# Editing an antibody Fv against an Acinetobacter excinuclease

Target, Acinetobacter excinuclease: MSIKNICIAFTLGLSGMASVQAADSMHQFNFKEAVDRAVADGVLDGSVKFYLAGTKSGGQILQKGLVTNKKTNGFGKSAENACDHVLRSALIQFQNTAKSRGANAVTNITSFYKSNETRSTTTYDCAKGTAVAGVTLKGDIAKL

Starting heavy (HC) and light (LC) chains, each numbered sequentially: VH: QITLKESGPTLVKPTQTLTLTCTFSGFSLKDDLVEISWIRQPPGKALEWLASIIYELENYYNPSLKSRLTVTKDTSKNQVVLTMTNMDPVDTATYYCARYYTQDDLYWGQGTLVTVSS VL: DIQMTQSPSSLSTSVGDRVTITCRASQDISNFLAWYQQKPGKAPKLLIYDASKLPSGVASRFSGSGSGTDFTFTISSLQPEDVATYFCQQLYSPSLTFGQGTKLEIK

Modelled complex:
């Protein structure tokens, strides 16, 4: 439906120089550790559980393929710190959406930066430039 | 193959408004990591940052010049425009646009000298 | 605003000598500092990012060090083509600021 989400992502993948540039901007961080920190810090209330694709089976899927795309100011921040901050924003949106539908989980989570789906059982992708950090996640709202 | 080029008048009179256009290729402002900055350099002096446009975030302006500066974009034309009001001879400088992406990936235009005199 | 104070303002030395230039920030900027080389009539060229890292294609005689407020740029053995003005820049704040520059000449 939303063709606008696709059009830009492919400029990065066509050239060796663009590939090097995209690799320098793309980072992978541990997902479970980041979620656990967000719960420990009280940013997430723990009522909604988050599972990367391939790490949780079963349950009733209430909404499939929900995308959250969040960005934050990257100035003066490491990739790790900026990406941790912006992941929290994405997880808060997933938590709020799941709660509004009476759900207790978001499952089958993949990274979906510029509509490029990447599956990992341990990490999420984060784009970090000088001025901006961004996380895009795709997942299913579920009742486990 | 990433290029930026500044265009506009090379001579303006005091009190006039300067309008400069940065035209670029090889990337798009729709890329959410791209920052375009305007930077000037008076002859023989230090670089001075003027303004930046960052996709989906706020524009940023040099606080000492903010009342005189406006930056706008036209994503479909691959252009960023700087407007600077009430020009004065001290504003004589080479004006650059530059793309910042990651800390090691930045490109500068060739620059355009703007002379402010009667 | 973060002030960048660069020293010295000019330097004249011999081919093969070690060159050292410093920048001091008015507040802690972690490692968010870049060094540029600028030759007359040309746009600046990035030499060092994140205080100490070299982009691809930059000669290994250039180096940077420091974090917080005090930063150092070094040319280990000056070459004739290194005659230029050198600037630091902080990237900690969106209000980007530059050092005033160091003009490097060969005597």
């Amino acid at each position: 439906m939303s063709i606008k989400n696709i059009c830009i992502a492919f400029t990065l993948g066509l050239s060796g120089m663009a590939s090097v540039q995209a690799a320098d901007s793309m980072h992978q961080f541990n997902f479970k550790e980041a979620v656990d920190r967000a719960v420990a810090d009280g940013v997430l209330d723990g009522s909604v559980k988050f599972y990367l694709a391939g790490t949780k089976s079963g349950g009733q899927i209430l909404q499939k393929g929900l995308v959250t795309n969040k960005k934050t100011n990257g100035f003066g921040k490491s990739a790790e710190n900026a990406c941790d901050h912006v992941l929290r924003s994405a997880l808060i949106q997933f938590q709020n959406t799941a709660k509004s539908r009476g759900a207790n989980a978001v499952t089958n989570i993949t990274s979906f930066y510029k509509s490029n789906e990447t599956r990992s059982t341990t990490t999420y992708d984060c784009a970090k430039g000088t001025a901006v950090a961004g996380v895009t996640l795709k997942g299913d709202i579920a009742k486990l | 193959q990433i290029t930026l080029k500044e265009s506009g008048p090379t001579l303006v009179k005091p009190t006039q408004t300067l309008t400069l256009t940065c035209t670029f290729s090889g990337f798009s402002l729709k890329d959410d990591l791209v920052e375009i900055s305007w930077i000037r350099q008076p002859p023989g002096k230090a670089l001075e940052w003027l303004a930046s446009i960052i996709y989906e975030l706020e524009n940023y302006y040099n606080p000492s010049l903010k009342s005189r500066l406006t930056v706008t974009k036209d994503t479909s034309k691959n252009q960023v425009v700087l407007t600077m009001t009430n020009m004065d001879p001290v504003d004589t400088a080479t004006y650059y646009c530059a793309r910042y992406y990651t800390q090691d990936d930045l490109y500068w235009g060739q620059g355009t000298l703007v002379t402010v005199s009667s | 605003d973060i002030q960048m104070t660069q020293s010295p303002s000019s330097l004249s030395t011999s081919v093969g000598d070690r060159v050292t230039i410093t920048c001091r920030a008015s507040q802690d900027i972690s490692n968010f500092l870049a060094w540029y080389q600028q030759k007359p009539g040309k746009a600046p060229k990035l030499l060092i990012y994140d205080a100490s890292k070299l982009p691809s294609g930059v000669a290994s005689r250039f180096s940077g060090s420091g974090s917080g407020t005090d930063f150092t740029f070094t040319i280990s053995s000056l070459q004739p083509e290194d005659v230029a003005t050198y600037f630091c820049q902080q990237l900690y704040s969106p209000s980007l600021t530059f050092g005033q520059g160091t003009k490097l000449e060969i005597k």

All structures and binding outcomes were predicted, and none was measured.

## HC K30R, HC E35Q and LC F32Y

Due to these edits, the predicted interaction was reinforced, and the variant became the current lead. Neutral HC Q35 kept target A131 and added F75, plausibly suiting that nonpolar patch better than glutamate. HC R30 grazed target K71, and LC Y32 stayed against target G76. No single edit could be credited.

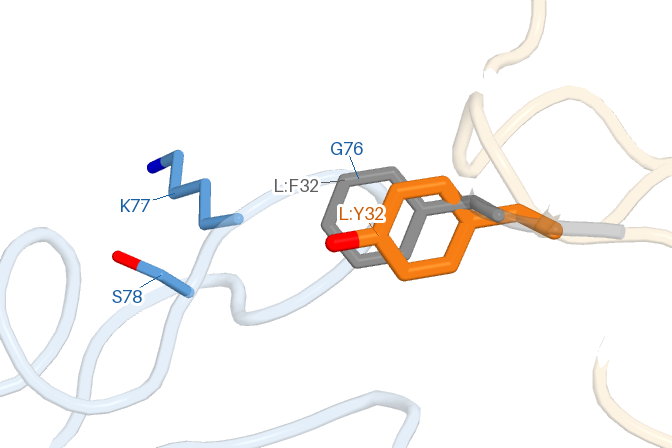
LC F32Y near target G76, K77 and S78, with the old side chain gray, the new orange and the target blue. These views use one predicted model apiece and draw its polar contacts as dashes; the text goes by what most predictions agree on, which may be fewer bonds.

## HC Q35F, HC Y101L and LC S93W

Introducing these edits sharply lowered predicted binding. Leucine lacked the hydroxyl of HC Y101, which had hydrogen-bonded to target S25, and two new aromatics may have crowded target F75. No reliable pose emerged to check this.

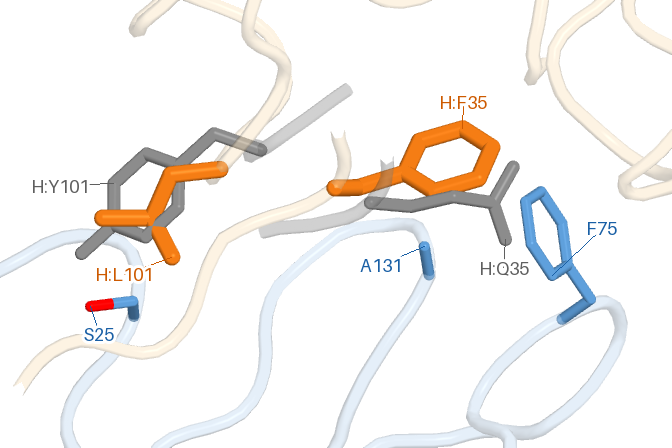
HC Y101L and Q35F with target S25, F75 and A131.

## HC I54V, HC Y101L and HC Q103E

These HC edits greatly weakened modelled binding. HC V54 still met target V132, and HC L101 and E103 both bonded to target T130. However, the bond to target S25 disappeared, and the shifted pose cost HC Y55 and T102 their backbone hydrogen bonds.

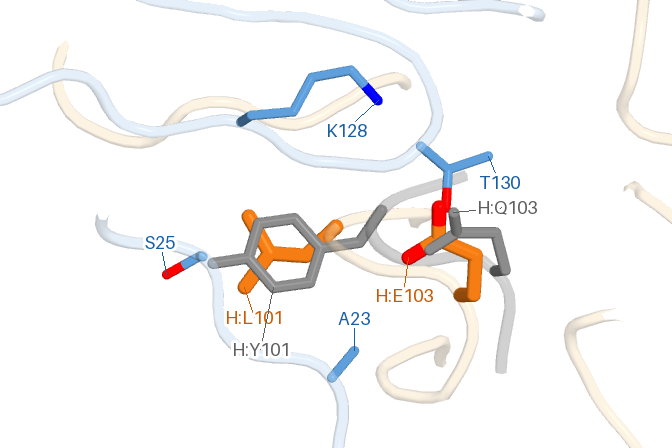
HC Y101L and Q103E with target A23, S25, K128 and T130.

## HC L106V

Against the target, HC L106V made for a better predicted binder and was kept. Neither side chain made steady target contact, so the effect was probably indirect. Elsewhere, HC L33 gained contact with target G129, and HC L57 with target V132.

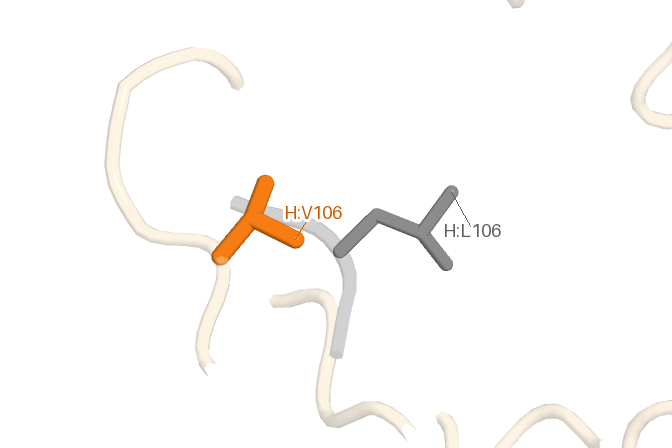
HC L106V, with no target residue close enough to draw.

## HC L33M, LC L91I, LC Y92M and LC S93G

Due to these edits, the computed interaction was undermined. HC M33 reached target S25 but gave up G129 and V132, while LC I91 only brushed target T130. Leucine's shape may have fitted both sites better.

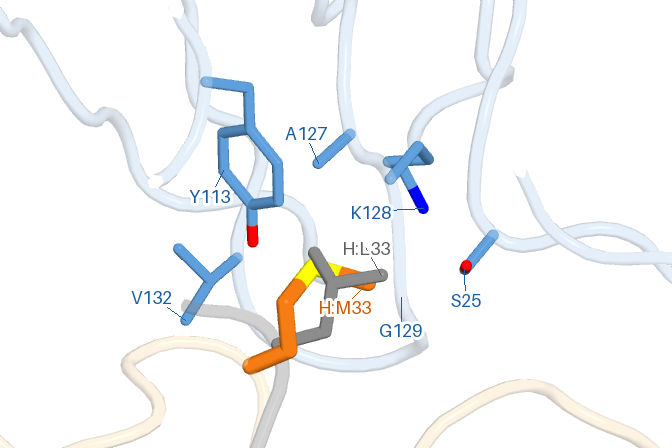
HC L33M with target S25, A127, K128, G129 and V132.

## HC D31I, LC Y49N, LC S56I and LC L91K

Introducing this set lowered predicted binding steeply and left no dependable pose. HC D31I removed the charge that had paired with target K114. LC L91K put a charge where leucine had rested against target T130, possibly a costly place to bury one.

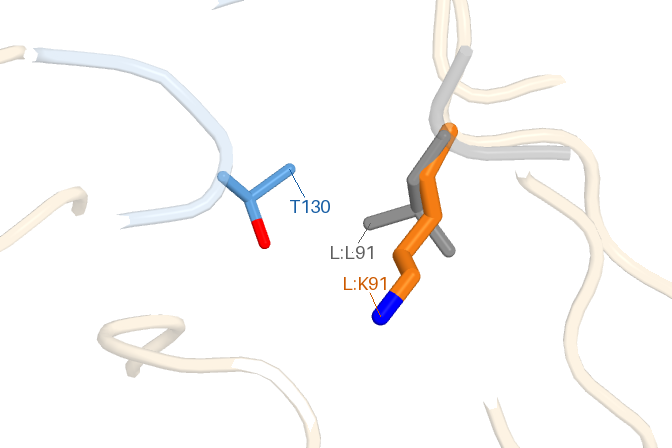
LC L91K with target T130.

## HC L57S, HC D104R, LC L54H and LC Y92H

These loop edits strengthened modelled binding, and the variant became the current lead. HC D104 had contacted target A22 and A23. In a shifted pose, arginine formed a salt bridge with target D24, a plausible but unisolated source of the gain. HC S57 and LC H54 made no steady contact, while LC H92 kept the backbone bond to target G76.

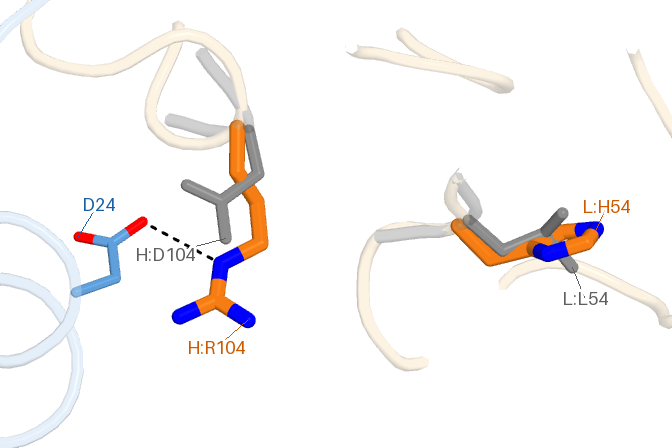
HC D104R and LC L54H with target D24, the old binder overlaid on the new pose.

## LC Y32K

Against the target, LC Y32K made for a far worse predicted binder. In the current lead, this CDR-L1 tyrosine lay against target G76 and hydrogen-bonded to the backbone of K77 and S78. Lysine held none of these contacts and the pose changed, suggesting that the ring and hydroxyl helped anchor the loop.

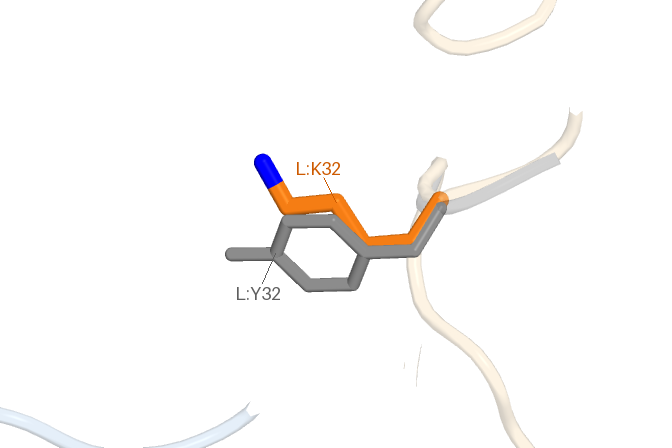
LC Y32K, the old binder overlaid on the new pose, with no target residue close enough to draw.

## HC L33F, HC Q35A and LC H92Y

Due to these edits, the predicted interaction was severely undermined. HC F33 reached target N69, K71 and Y113 but left K128 and G129. The pose shifted, and HC D32 replaced D31 in the salt bridge to target K114. The larger ring may have displaced CDR-H1, so broader contact need not mean better fit.

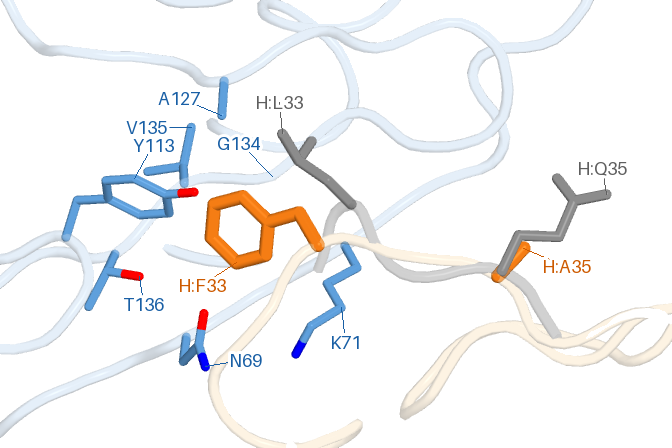
HC L33F and Q35A with target N69, K71, Y113 and A127, the old binder overlaid on the new pose.

## HC D31E, HC I54Y, HC R104H and LC P94I

Introducing these edits greatly lowered expected binding, with no trustworthy pose. Histidine, being mostly neutral, probably could not sustain the salt bridge to target D24. HC Y54 may also have been too bulky beside target A131.

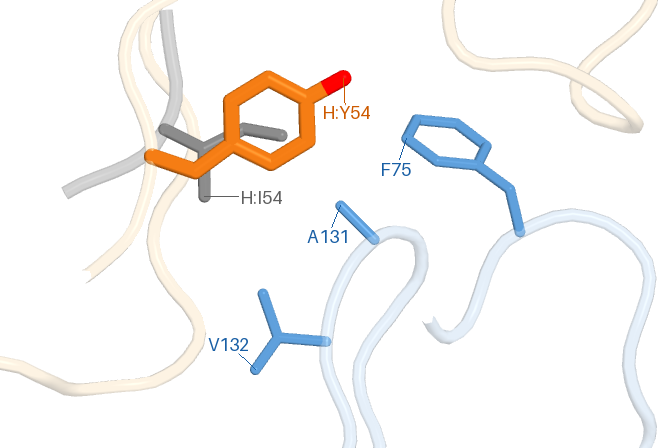
HC I54Y with target F75, A131 and V132.

## HC E56Q, HC Y101D and HC Q103S

These HC edits sharply weakened predicted binding and left the pose unresolved. HC Y101 had lain against target S25, and HC Q103 had both touched and hydrogen-bonded to target T130. The shorter replacements may have failed to reach those partners.

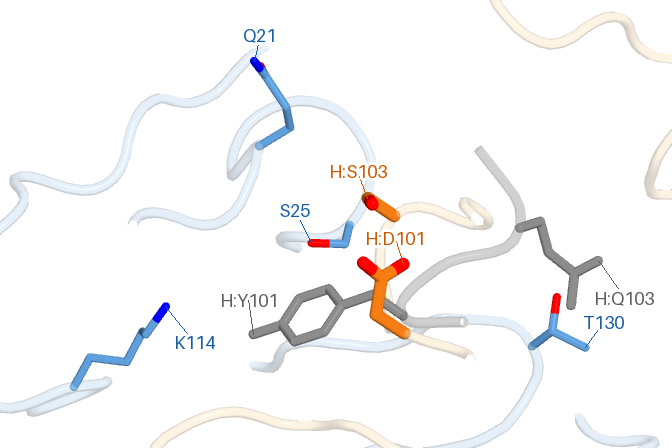
HC Y101D and Q103S with target Q21, S25, K114 and T130.

## HC R104D, LC Y32F and LC S93G

Against the target, these edits made for a much worse modelled binder. HC D104 returned to target A23, losing the salt bridge to D24. LC F32 still covered target G76 but had no hydroxyl for the backbone of K77 and S78. Either loss could have contributed.

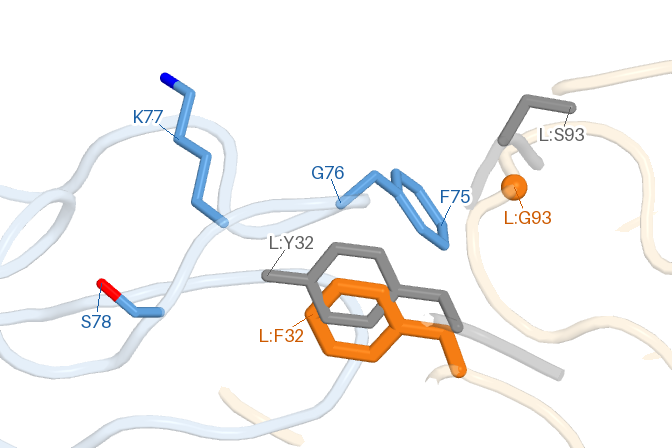
LC Y32F and S93G with target F75, G76, K77 and S78.

## LC H92F

With LC H92F, the predicted interaction was essentially undisturbed, and the current lead kept histidine. Tyrosine, methionine, histidine and phenylalanine all made the same backbone hydrogen bond with target G76, which probably explained the tolerance here.

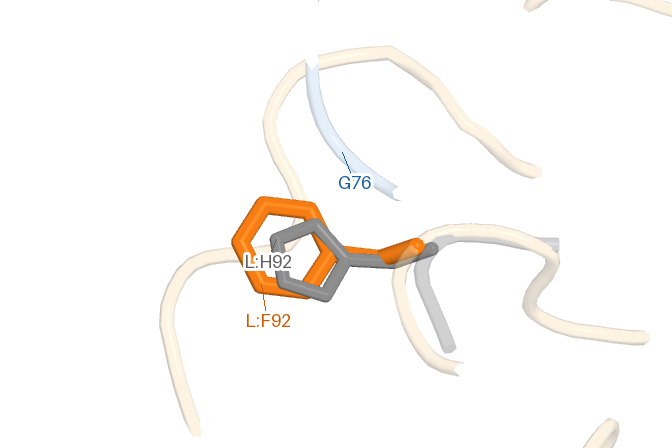
LC H92F with target G76.

## HC D31E

Introducing HC D31E lowered computed binding. Aspartate had formed a salt bridge with target K114, whereas glutamate only grazed it. The charge was unchanged, so the extra methylene probably misplaced the carboxylate.

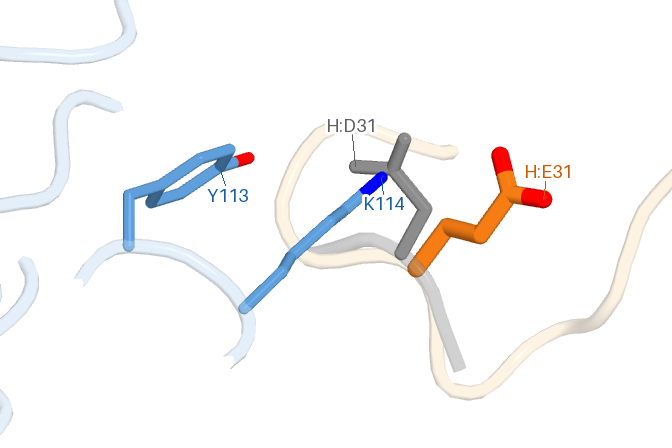
HC D31E with target Y113 and K114.

## LC P94M

This CDR-L3 edit greatly weakened predicted binding. Methionine, like proline, lay against target F75, so local contact did not explain the drop. Proline's rigidity may have mattered, since HC Q103 also lost a hydrogen bond to target T130, and HC R104 its packing against target D24.

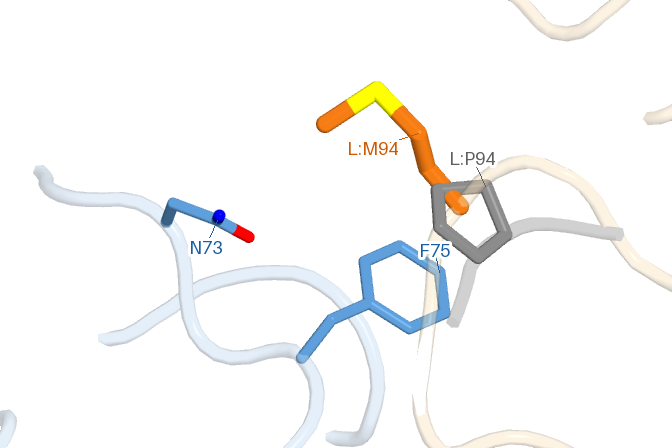
LC P94M with target N73 and F75.

## HC Y101L, HC Y107I and LC P94I

Against the target, these edits made for a far worse predicted binder, in a different pose. HC L101 left target S25 and T130, HC I107 lacked tyrosine's hydrogen bond to target Q21, and LC I94 moved from target F75 to G54. Their effects could not be separated.

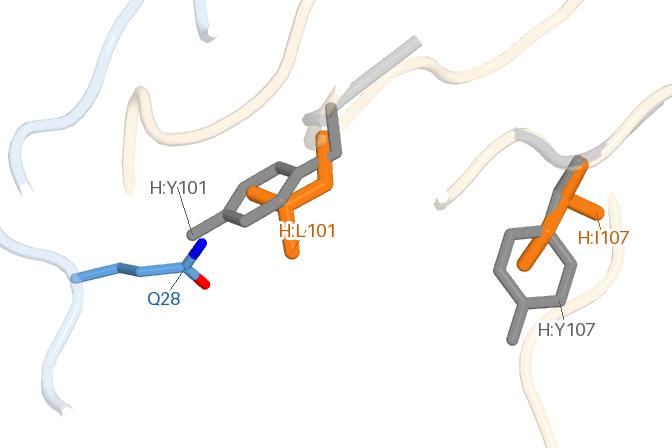
HC Y101L and Y107I with target Q28, the old binder overlaid on the new pose.

## The final design and what the predictions favored

The best design carried HC K30R, E35Q, L57S, D104R and L106V, with LC F32Y, L54H and Y92H. It was predicted to bind far better than the start.

Final sequences: VH: QITLKESGPTLVKPTQTLTLTCTFSGFSLRDDLVQISWIRQPPGKALEWLASIIYESENYYNPSLKSRLTVTKDTSKNQVVLTMTNMDPVDTATYYCARYYTQRDVYWGQGTLVTVSS VL: DIQMTQSPSSLSTSVGDRVTITCRASQDISNYLAWYQQKPGKAPKLLIYDASKHPSGVASRFSGSGSGTDFTFTISSLQPEDVATYFCQQLHSPSLTFGQGTKLEIK

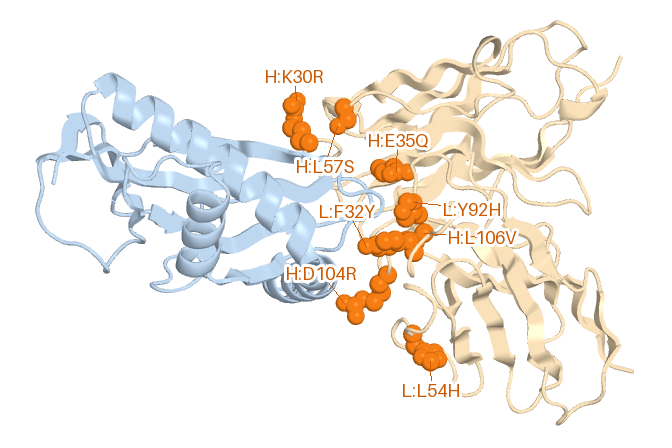
The final complex, with the target pale blue, the binder pale orange and side chains changed from the start as orange spheres.

The predictions favored well-placed opposite charges: a short aspartate at HC 31 for target K114, aspartate at HC 32 for target K71, and arginine at HC 104 for target D24. Along target A127 to V132, they favored medium-sized aliphatic side chains at HC L33, HC I54 and LC L91, with HC Y101 and Q103 hydrogen-bonding to target T130. Along target F75 to S78, they favored tyrosine at LC 32 and proline at LC 94, while LC 92 accepted histidine or phenylalanine.

Single edits argued against lengthening HC D31, placing lysine at LC 32, or exchanging LC P94 for methionine. Combined edits argued, less directly, against replacing HC Y101, removing the positive charge at HC 104, or adding bulky rings at HC 33, 35 or 54.